Tuning a nanobody against an AsnC/Lrp ligand-binding domain

The nanobody studied here covers a face of beta strands and the loops around it, a surface where aromatic and aliphatic side chains lie beside polar groups and exposed backbone. This surface belongs to a bacterial protein containing the ligand-binding domain of an AsnC/Lrp transcription regulator.

Target sequence: MPLNAYVLIHVSGPQTMSALRKIQKFKGVMSAHVVVGPYDVIAFVEGDNHKEIGDLVFTKIRRVQGVTATTTCFAMEV

Starting nanobody: QVQLQESGGGLVQPGGSLRLSCAASGDISSIFAMGWYRQSPGKQRELVATIIPGIGPFHVYSVKGRFTISRENAKNAWYLQMNSLKPEDTGVYYCHAASSKSRQSWGQGTQVTVSS

Predicted starting complex, target first:
Amino acid sequence: MPLNAYVLIHVSGPQTMSALRKIQKFKGVMSAHVVVGPYDVIAFVEGDNHKEIGDLVFTKIRRVQGVTATTTCFAMEV
Amino acid sequence: QVQLQESGGGLVQPGGSLRLSCAASGDISSIFAMGWYRQSPGKQRELVATIIPGIGPFHVYSVKGRFTISRENAKNAWYLQMNSLKPEDTGVYYCHAASSKSRQSWGQGTQVTVSS
Repeated sequence: MPLNAYVLIHVSGPQTMSALRKIQKFKGVMSAHVVVGPYDVIAFVEGDNHKEIGDLVFTKIRRVQGVTATTTCFAMEV
Repeated sequence: QVQLQESGGGLVQPGGSLRLSCAASGDISSIFAMGWYRQSPGKQRELVATIIPGIGPFHVYSVKGRFTISRENAKNAWYLQMNSLKPEDTGVYYCHAASSKSRQSWGQGTQVTVSS
């Protein structure tokens, strides 16, 4: 089954739109939007497992110029 | 599985208000994010607002100050209060749930039409 997560992204202000356009194009990013709230961009992502989503975040999303922080949200296992 | 049902759509004049409701059933304990998307004529489905419990609500800028997402504590219902509606808000509104079991769920959609 595919695994879904929201990736919450801080972007330095001048680079928000250029970062959004790059993020939207990565494989596994189903959608991404500039938002109002405690983060600047949220991306809804899909991967086959946690490693695939982690690789997307750490090797692609976080390397986009202007991205200053990310937080990946899954449900917590109890 | 999670099942979602929207209600509250309709026809409204510019400047008016609507409140959309989403009722969730099934495996609702697995939901980690609750949201609303919309699809305007000729466009792709896009995010309107989402709640990630413990972190906060998020709204897209086009609805800032006009729409407010809220939820029940039990994850069985969430709402979109839409004020100061504009013609560009016209579209089919879908409730959305993201689940820890790797499946997202969608409602069937409710039409919102903002027209003079």

All structures and binding effects are computed rather than measured. Residues are numbered sequentially along each chain, not by an antibody scheme. Each design is made from, and compared with, the template, meaning the best design so far.

The first design changes arginine 103 to asparagine in CDR3, a probable wash for binding. The arginine only grazes the target's Pro2 and Asn4, while the shorter asparagine rests against Pro2. The positive charge seems to add little here, and the starting nanobody remains the template.

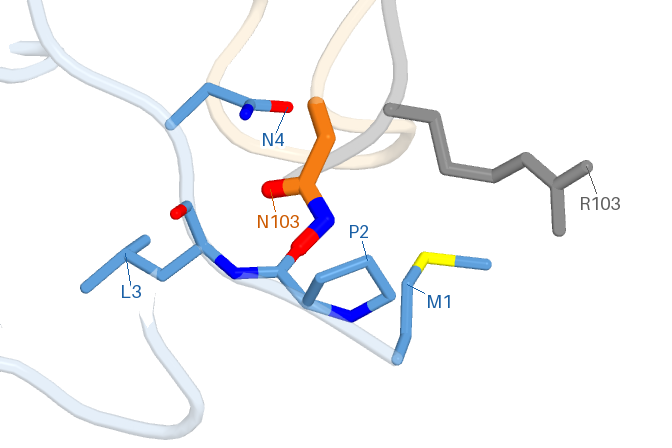
Arginine 103 (gray) to asparagine (orange), with target residues Met1 through Asn4 in blue. Each close-up shows one of several predicted models, with close polar atoms joined by dashes; the discussion ignores those that don't recur across predictions.

With phenylalanine 58 changed to aspartate in CDR2, predicted affinity is far lower than the template's. The ring lies against the target's Leu8, Val35, Pro38, Tyr39 and Ile42, whereas the variant cannot be placed reliably. Burying a charge in so greasy a patch is probably costly.

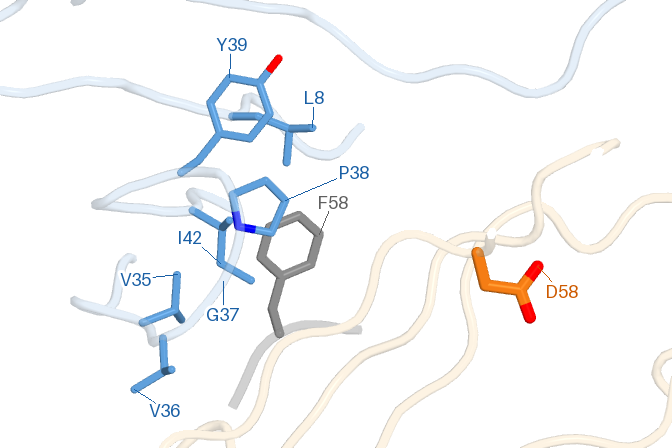
Phenylalanine 58 to aspartate, overlaid on the template's pose near target Leu8, Val35 and Tyr39.

Changing serine 100 to alanine may leave the binder about as potent as the template. A glancing contact with the target's Ala75 becomes firmer, but binder Leu47 and His96 lose touch with target Ile42 and Phe44, respectively. These shifts may offset each other, and serine stays.

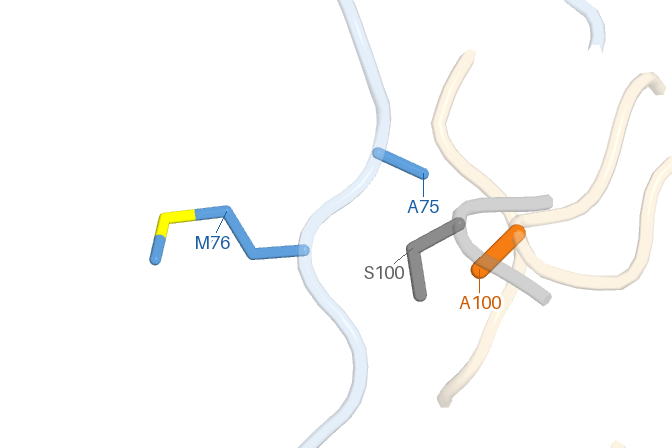
Serine 100 to alanine beside target Ala75 and Met76.

Computed together, isoleucine 28 to threonine and alanine 98 to leucine are strongly positive for binding. Neither residue at position 28 makes a lasting target contact. In CDR3, Ala98 reaches only the target's Phe44, while leucine also reaches Ala5 and Tyr6, and binder Ser102 and Gln104 gain contact with target Asn4. Better filling of the space beside the aromatic rings is a plausible cause, though this design cannot separate the mutations. Both enter the template.

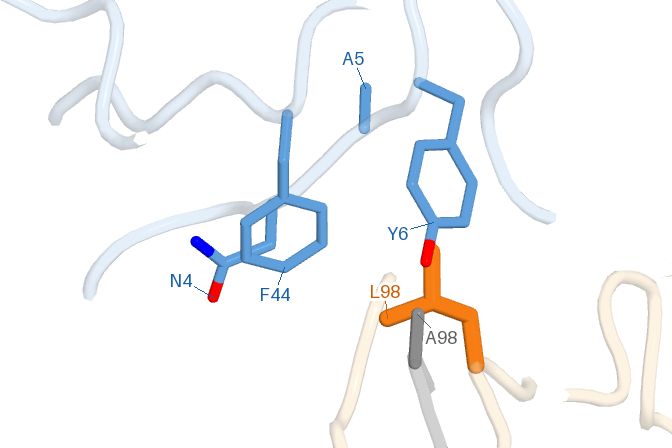
Alanine 98 to leucine among target Asn4, Ala5, Tyr6 and Phe44.

When histidine 59 changes to tryptophan, engagement with the target likely fades. The backbone hydrogen bond to the target's Val36 survives, and the new ring leans on that valine. Elsewhere, binder Gln104 loses its hold on target Asn4, which may outweigh the gain. Histidine stays.

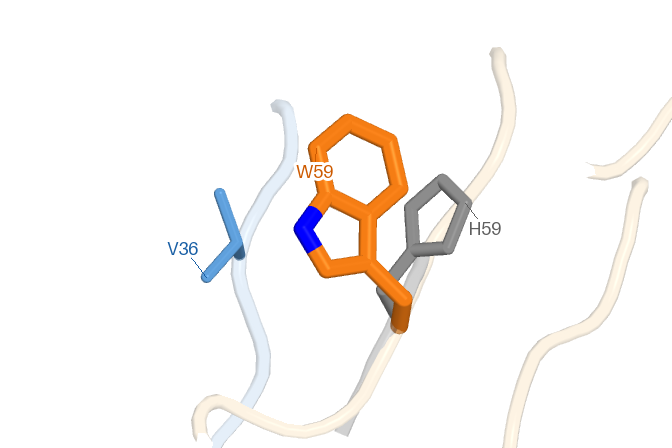
Histidine 59 to tryptophan beside target Val36.

Phenylalanine 58 to isoleucine is a probable large improvement. Isoleucine keeps the contacts with the target's Leu8, Val35 and Ile42 while giving up Pro38 and Tyr39, and binder Leu47 now meets Ile42. A compact, branched side chain may fit this aliphatic patch better than a flat ring, even though it reaches less of the surface. Ile58 joins the template.

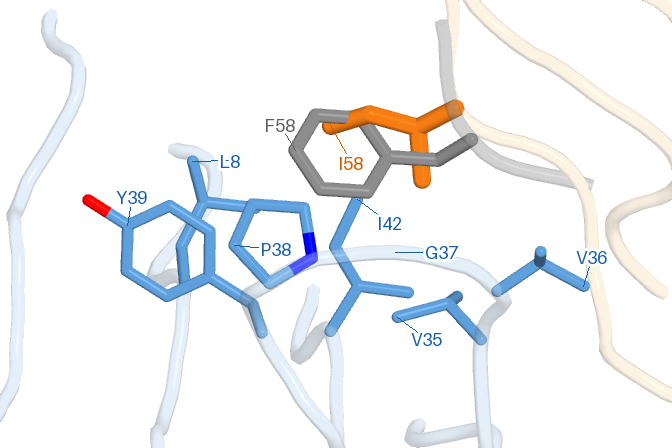
Phenylalanine 58 to isoleucine near target Leu8, Val35, Tyr39 and Ile42.

For phenylalanine 32 to tryptophan in CDR1, predicted affinity is similar to the template's. Both rings lie along the target's Cys73, Phe74 and Ala75. Tryptophan extends to Met76, but binder Ala33 loses contact with target Tyr6. The extra bulk brings no clear benefit and is not kept.

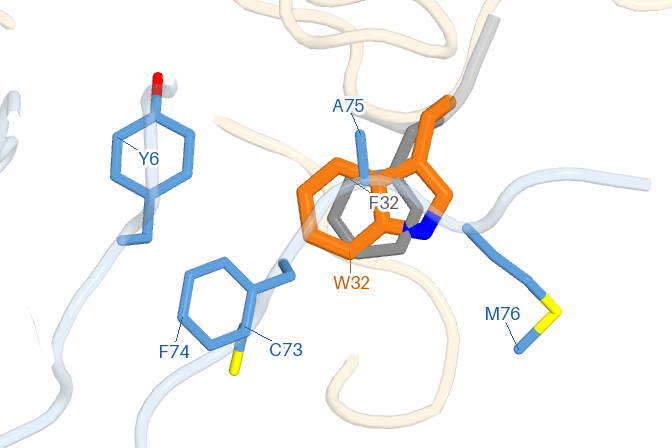
Phenylalanine 32 to tryptophan along target Cys73 through Met76.

Leucine 98 to tyrosine may render the binder far less potent. In the current template, leucine nestles against the target's Tyr6, Phe44 and Ala75. Tyrosine gains a hydrogen bond to the backbone of target Asn4 but abandons Phe44, suggesting that the new bond cannot make up for a poorer nonpolar fit.

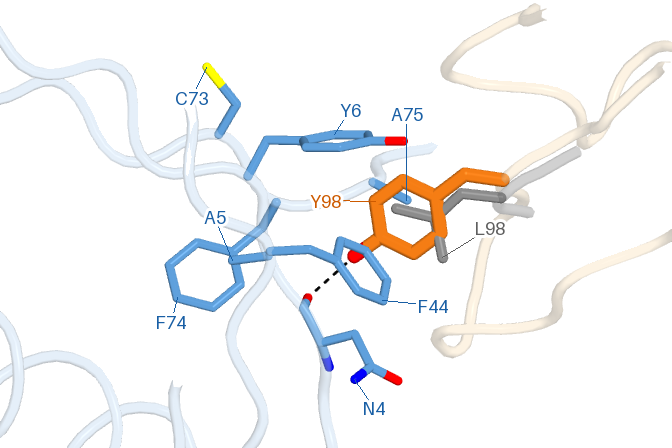
Leucine 98 to tyrosine near target Asn4, Tyr6, Phe44 and Ala75.

The computed effect of leucine 98 to valine is negative for binding. Valine still touches the target's Phe44 but no longer Tyr6 or Ala75. It preserves the hydrophobic character, yet seems too short to span the site.

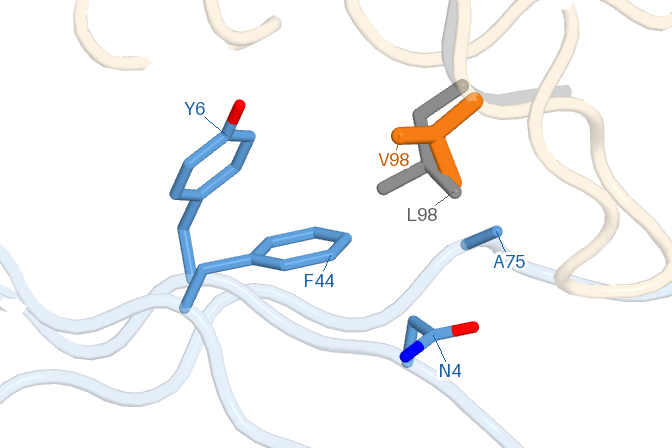
Leucine 98 to valine near target Tyr6, Phe44 and Ala75.

With leucine 98 changed to arginine, engagement likely fades sharply. No dependable bound arrangement emerges. A long, charged side chain is presumably ill suited to the nonpolar surface that leucine covers.

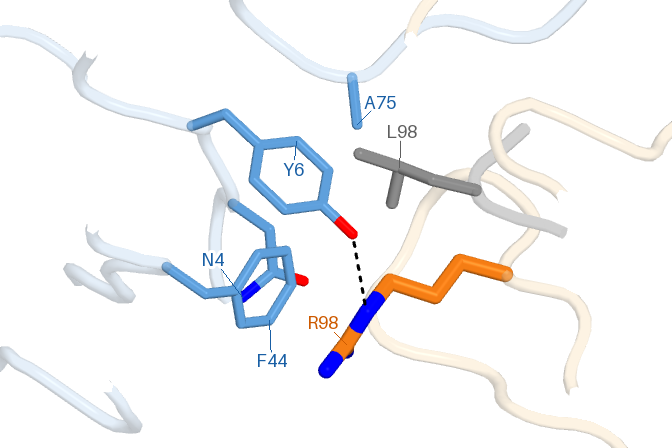
Leucine 98 to arginine with target Asn4, Tyr6, Phe44 and Ala75.

Glutamine 104 to asparagine is a probable impairment. Glutamine lies against the target's Phe44, and the shorter amide trades that contact for a hydrogen bond to target Asn4. Reaching the ring appears to be worth more, so glutamine stays.

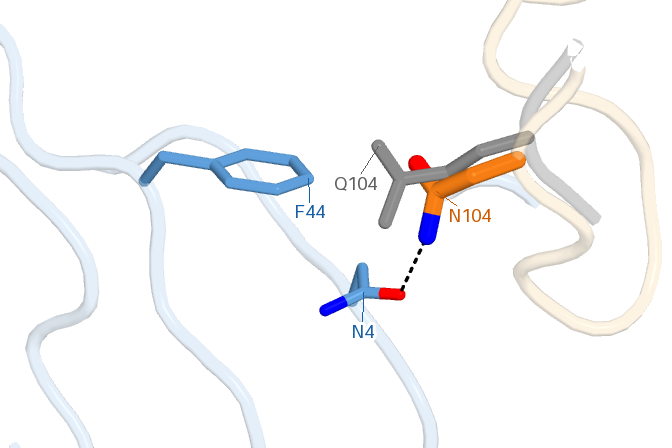
Glutamine 104 to asparagine beside target Asn4 and Phe44.

The variant combining phenylalanine 32 to proline with leucine 98 to glycine has far lower predicted affinity. It removes the side chains that cover the target's Tyr6, Phe44 and Cys73 through Ala75, and its placement becomes uncertain. Lost surface and altered loop flexibility could both contribute, and neither mutation can be singled out.

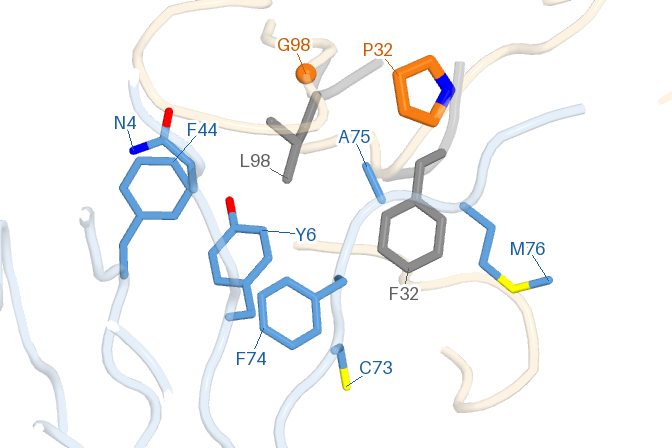
Phenylalanine 32 to proline and leucine 98 to glycine, overlaid on the template's pose near target Tyr6, Phe44 and Phe74.

Returning leucine 98 to alanine may make the binder far less potent. The methyl group holds none of leucine's contacts with the target's Tyr6, Phe44 and Ala75. Because binder Thr28 is still present, this design isolates position 98 and supports leucine as the source of the earlier paired gain. Leucine stays.

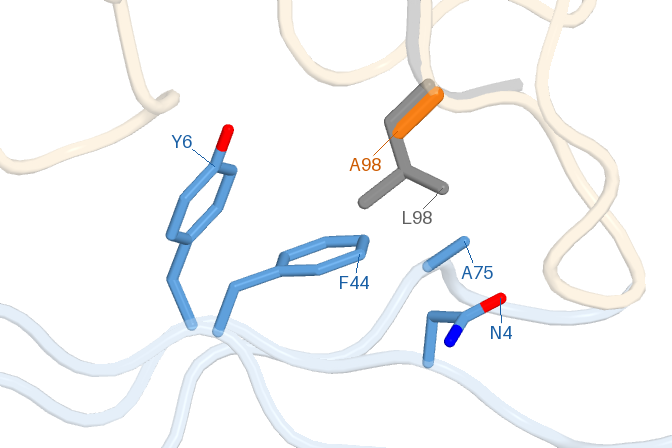
Leucine 98 to alanine near target Tyr6, Phe44 and Ala75.

Alanine 33 to proline in CDR1 is computed to be positive for binding. Both residues touch the target's Tyr6, so the contact changes lie elsewhere. Binder His96 meets target Phe44, Leu98 meets target Asn4, and Ser102 forms a backbone hydrogen bond with that asparagine. Meanwhile, binder Phe32 leaves target Cys73 and Phe74, and Ile58 leaves target Ile42. Proline may stiffen its loop in a way that seats CDR3 better. Pro33 joins the template.

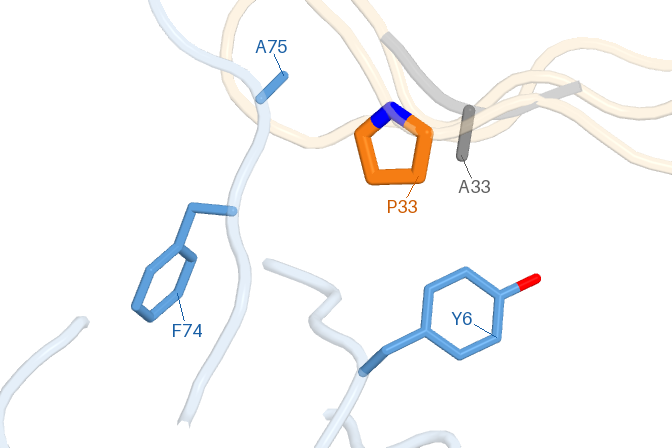
Alanine 33 to proline near target Tyr6, Phe74 and Ala75.

When isoleucine 58 to serine is paired with lysine 101 to alanine, engagement likely falls steeply. In the template, Ile58 sits against the target's Val35 and Lys101 merely brushes its Leu3. The variant finds no convincing placement. A polar residue in the hydrophobic patch would echo the aspartate result, but the mutations are not tested apart.

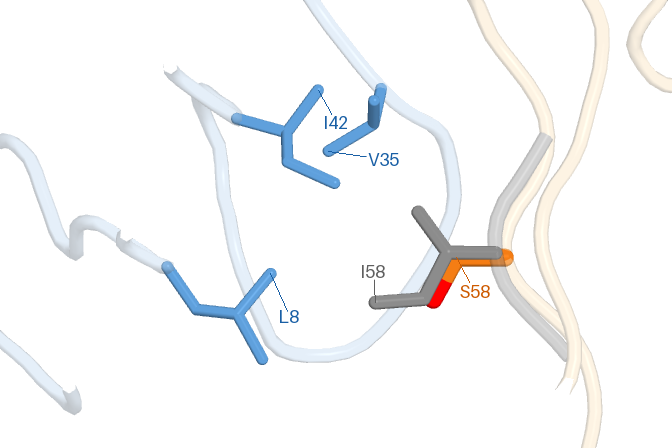
Isoleucine 58 to serine, overlaid on the template's pose near target Leu8, Val35 and Ile42.

Glutamine 104 to phenylalanine is a probable large impairment. Glutamine now touches both Asn4 and Phe44 of the target, and the ring retains only Phe44. Binder Leu98 also loses Phe44, and Ser102 loses its hydrogen bond to the backbone of target Ala75, as though the bulk unsettles CDR3.

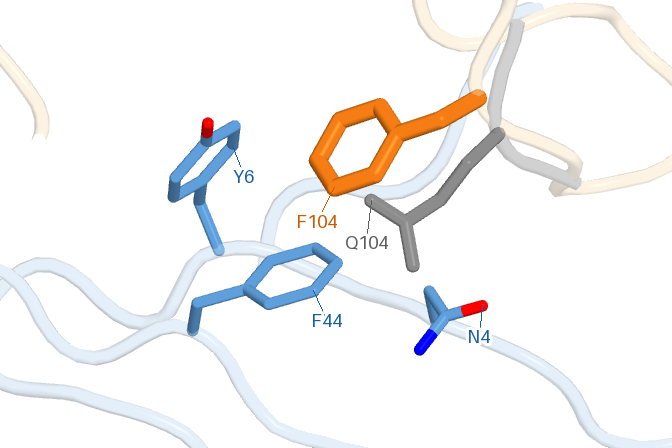
Glutamine 104 to phenylalanine near target Asn4, Tyr6 and Phe44.

With proline 33 changed to alanine and isoleucine 55 to leucine, predicted affinity is far lower. Leu55 keeps the target's Leu8 but loses Tyr39. Ala33 still touches target Tyr6, yet binder His96 and Leu98 both leave target Phe44, and the backbone bond from Ser102 to target Asn4 disappears. Much of this reverses the changes seen with proline, although the share owed to each mutation is unresolved.

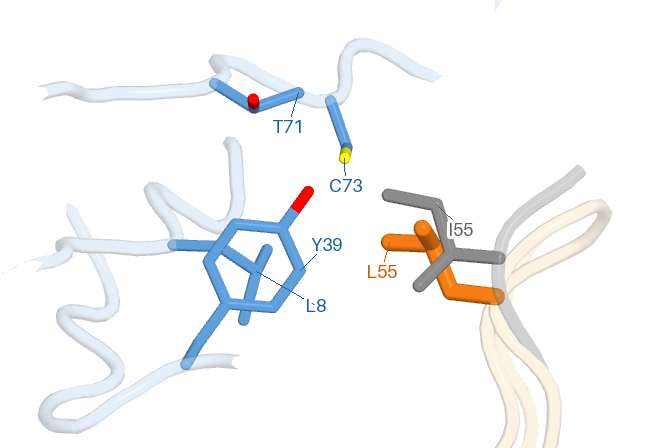
Isoleucine 55 to leucine near target Leu8, Tyr39, Thr71 and Cys73.

Glutamine 104 to tryptophan may render the binder far less potent. Like phenylalanine, it keeps the target's Phe44 and drops Asn4. Binder Ser102 loses its hydrogen bonds to target Asn4 and Ala75, and His96 parts from Phe44, again suggesting that a large ring disturbs its neighbors.

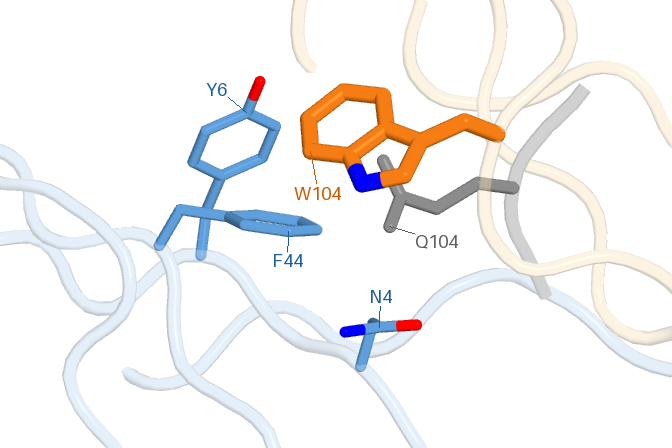
Glutamine 104 to tryptophan near target Asn4, Tyr6 and Phe44.

Computed together, threonine 28 to isoleucine and leucine 98 to arginine are strongly negative for binding. Thr28 has no stable target contact, whereas Leu98 rests on the target's Asn4 and Phe44. The variant cannot be positioned with confidence. Arginine alone has the same effect in the earlier template, making it the likelier cause.

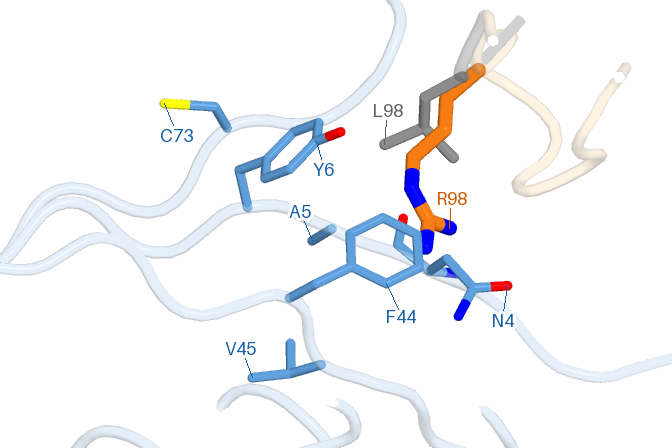
Leucine 98 to arginine, overlaid on the template's pose near target Asn4, Tyr6 and Phe44.

The best design overall carries isoleucine 28 to threonine, alanine 33 to proline, phenylalanine 58 to isoleucine and alanine 98 to leucine. It is predicted to bind far better than the starting nanobody, with a confidently modelled interface.

Final sequence: QVQLQESGGGLVQPGGSLRLSCAASGDTSSIFPMGWYRQSPGKQRELVATIIPGIGPIHVYSVKGRFTISRENAKNAWYLQMNSLKPEDTGVYYCHALSSKSRQSWGQGTQVTVSS

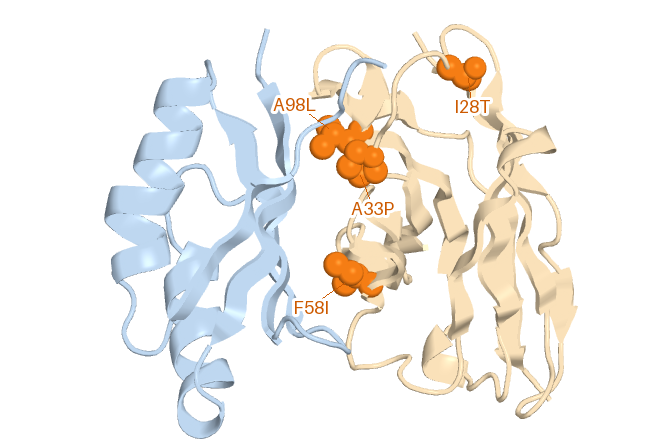
The final complex, with the target pale blue, the binder pale orange and the mutated side chains as orange spheres.

The predictions favor a binder with well-fitted aliphatic side chains at positions 98 and 58. Beside the target's Phe44, position 98 does best with leucine: valine and alanine appear too small, tyrosine too bulky and arginine too polar. Beside the target's Val35, position 58 prefers isoleucine to phenylalanine, and designs with aspartate or serine there fare badly. Proline is favored at position 33, against target Tyr6, and glutamine at 104, where it spans target Asn4 and Phe44 better than a shorter amide or an aromatic ring.

Around these positions, the modelled interface retains hydrogen bonds from binder Tyr37, His59, Tyr61 and Ser102 to target Tyr6, Val36, Val34 and Asn4, respectively. The single mutations tried at binder positions 32, 100 and 103 make little predicted difference. The predictions argue against putting charge in the hydrophobic patches, adding aromatic bulk at 59 or 104, or gaining a hydrogen bond at the cost of contact with the target's Phe44.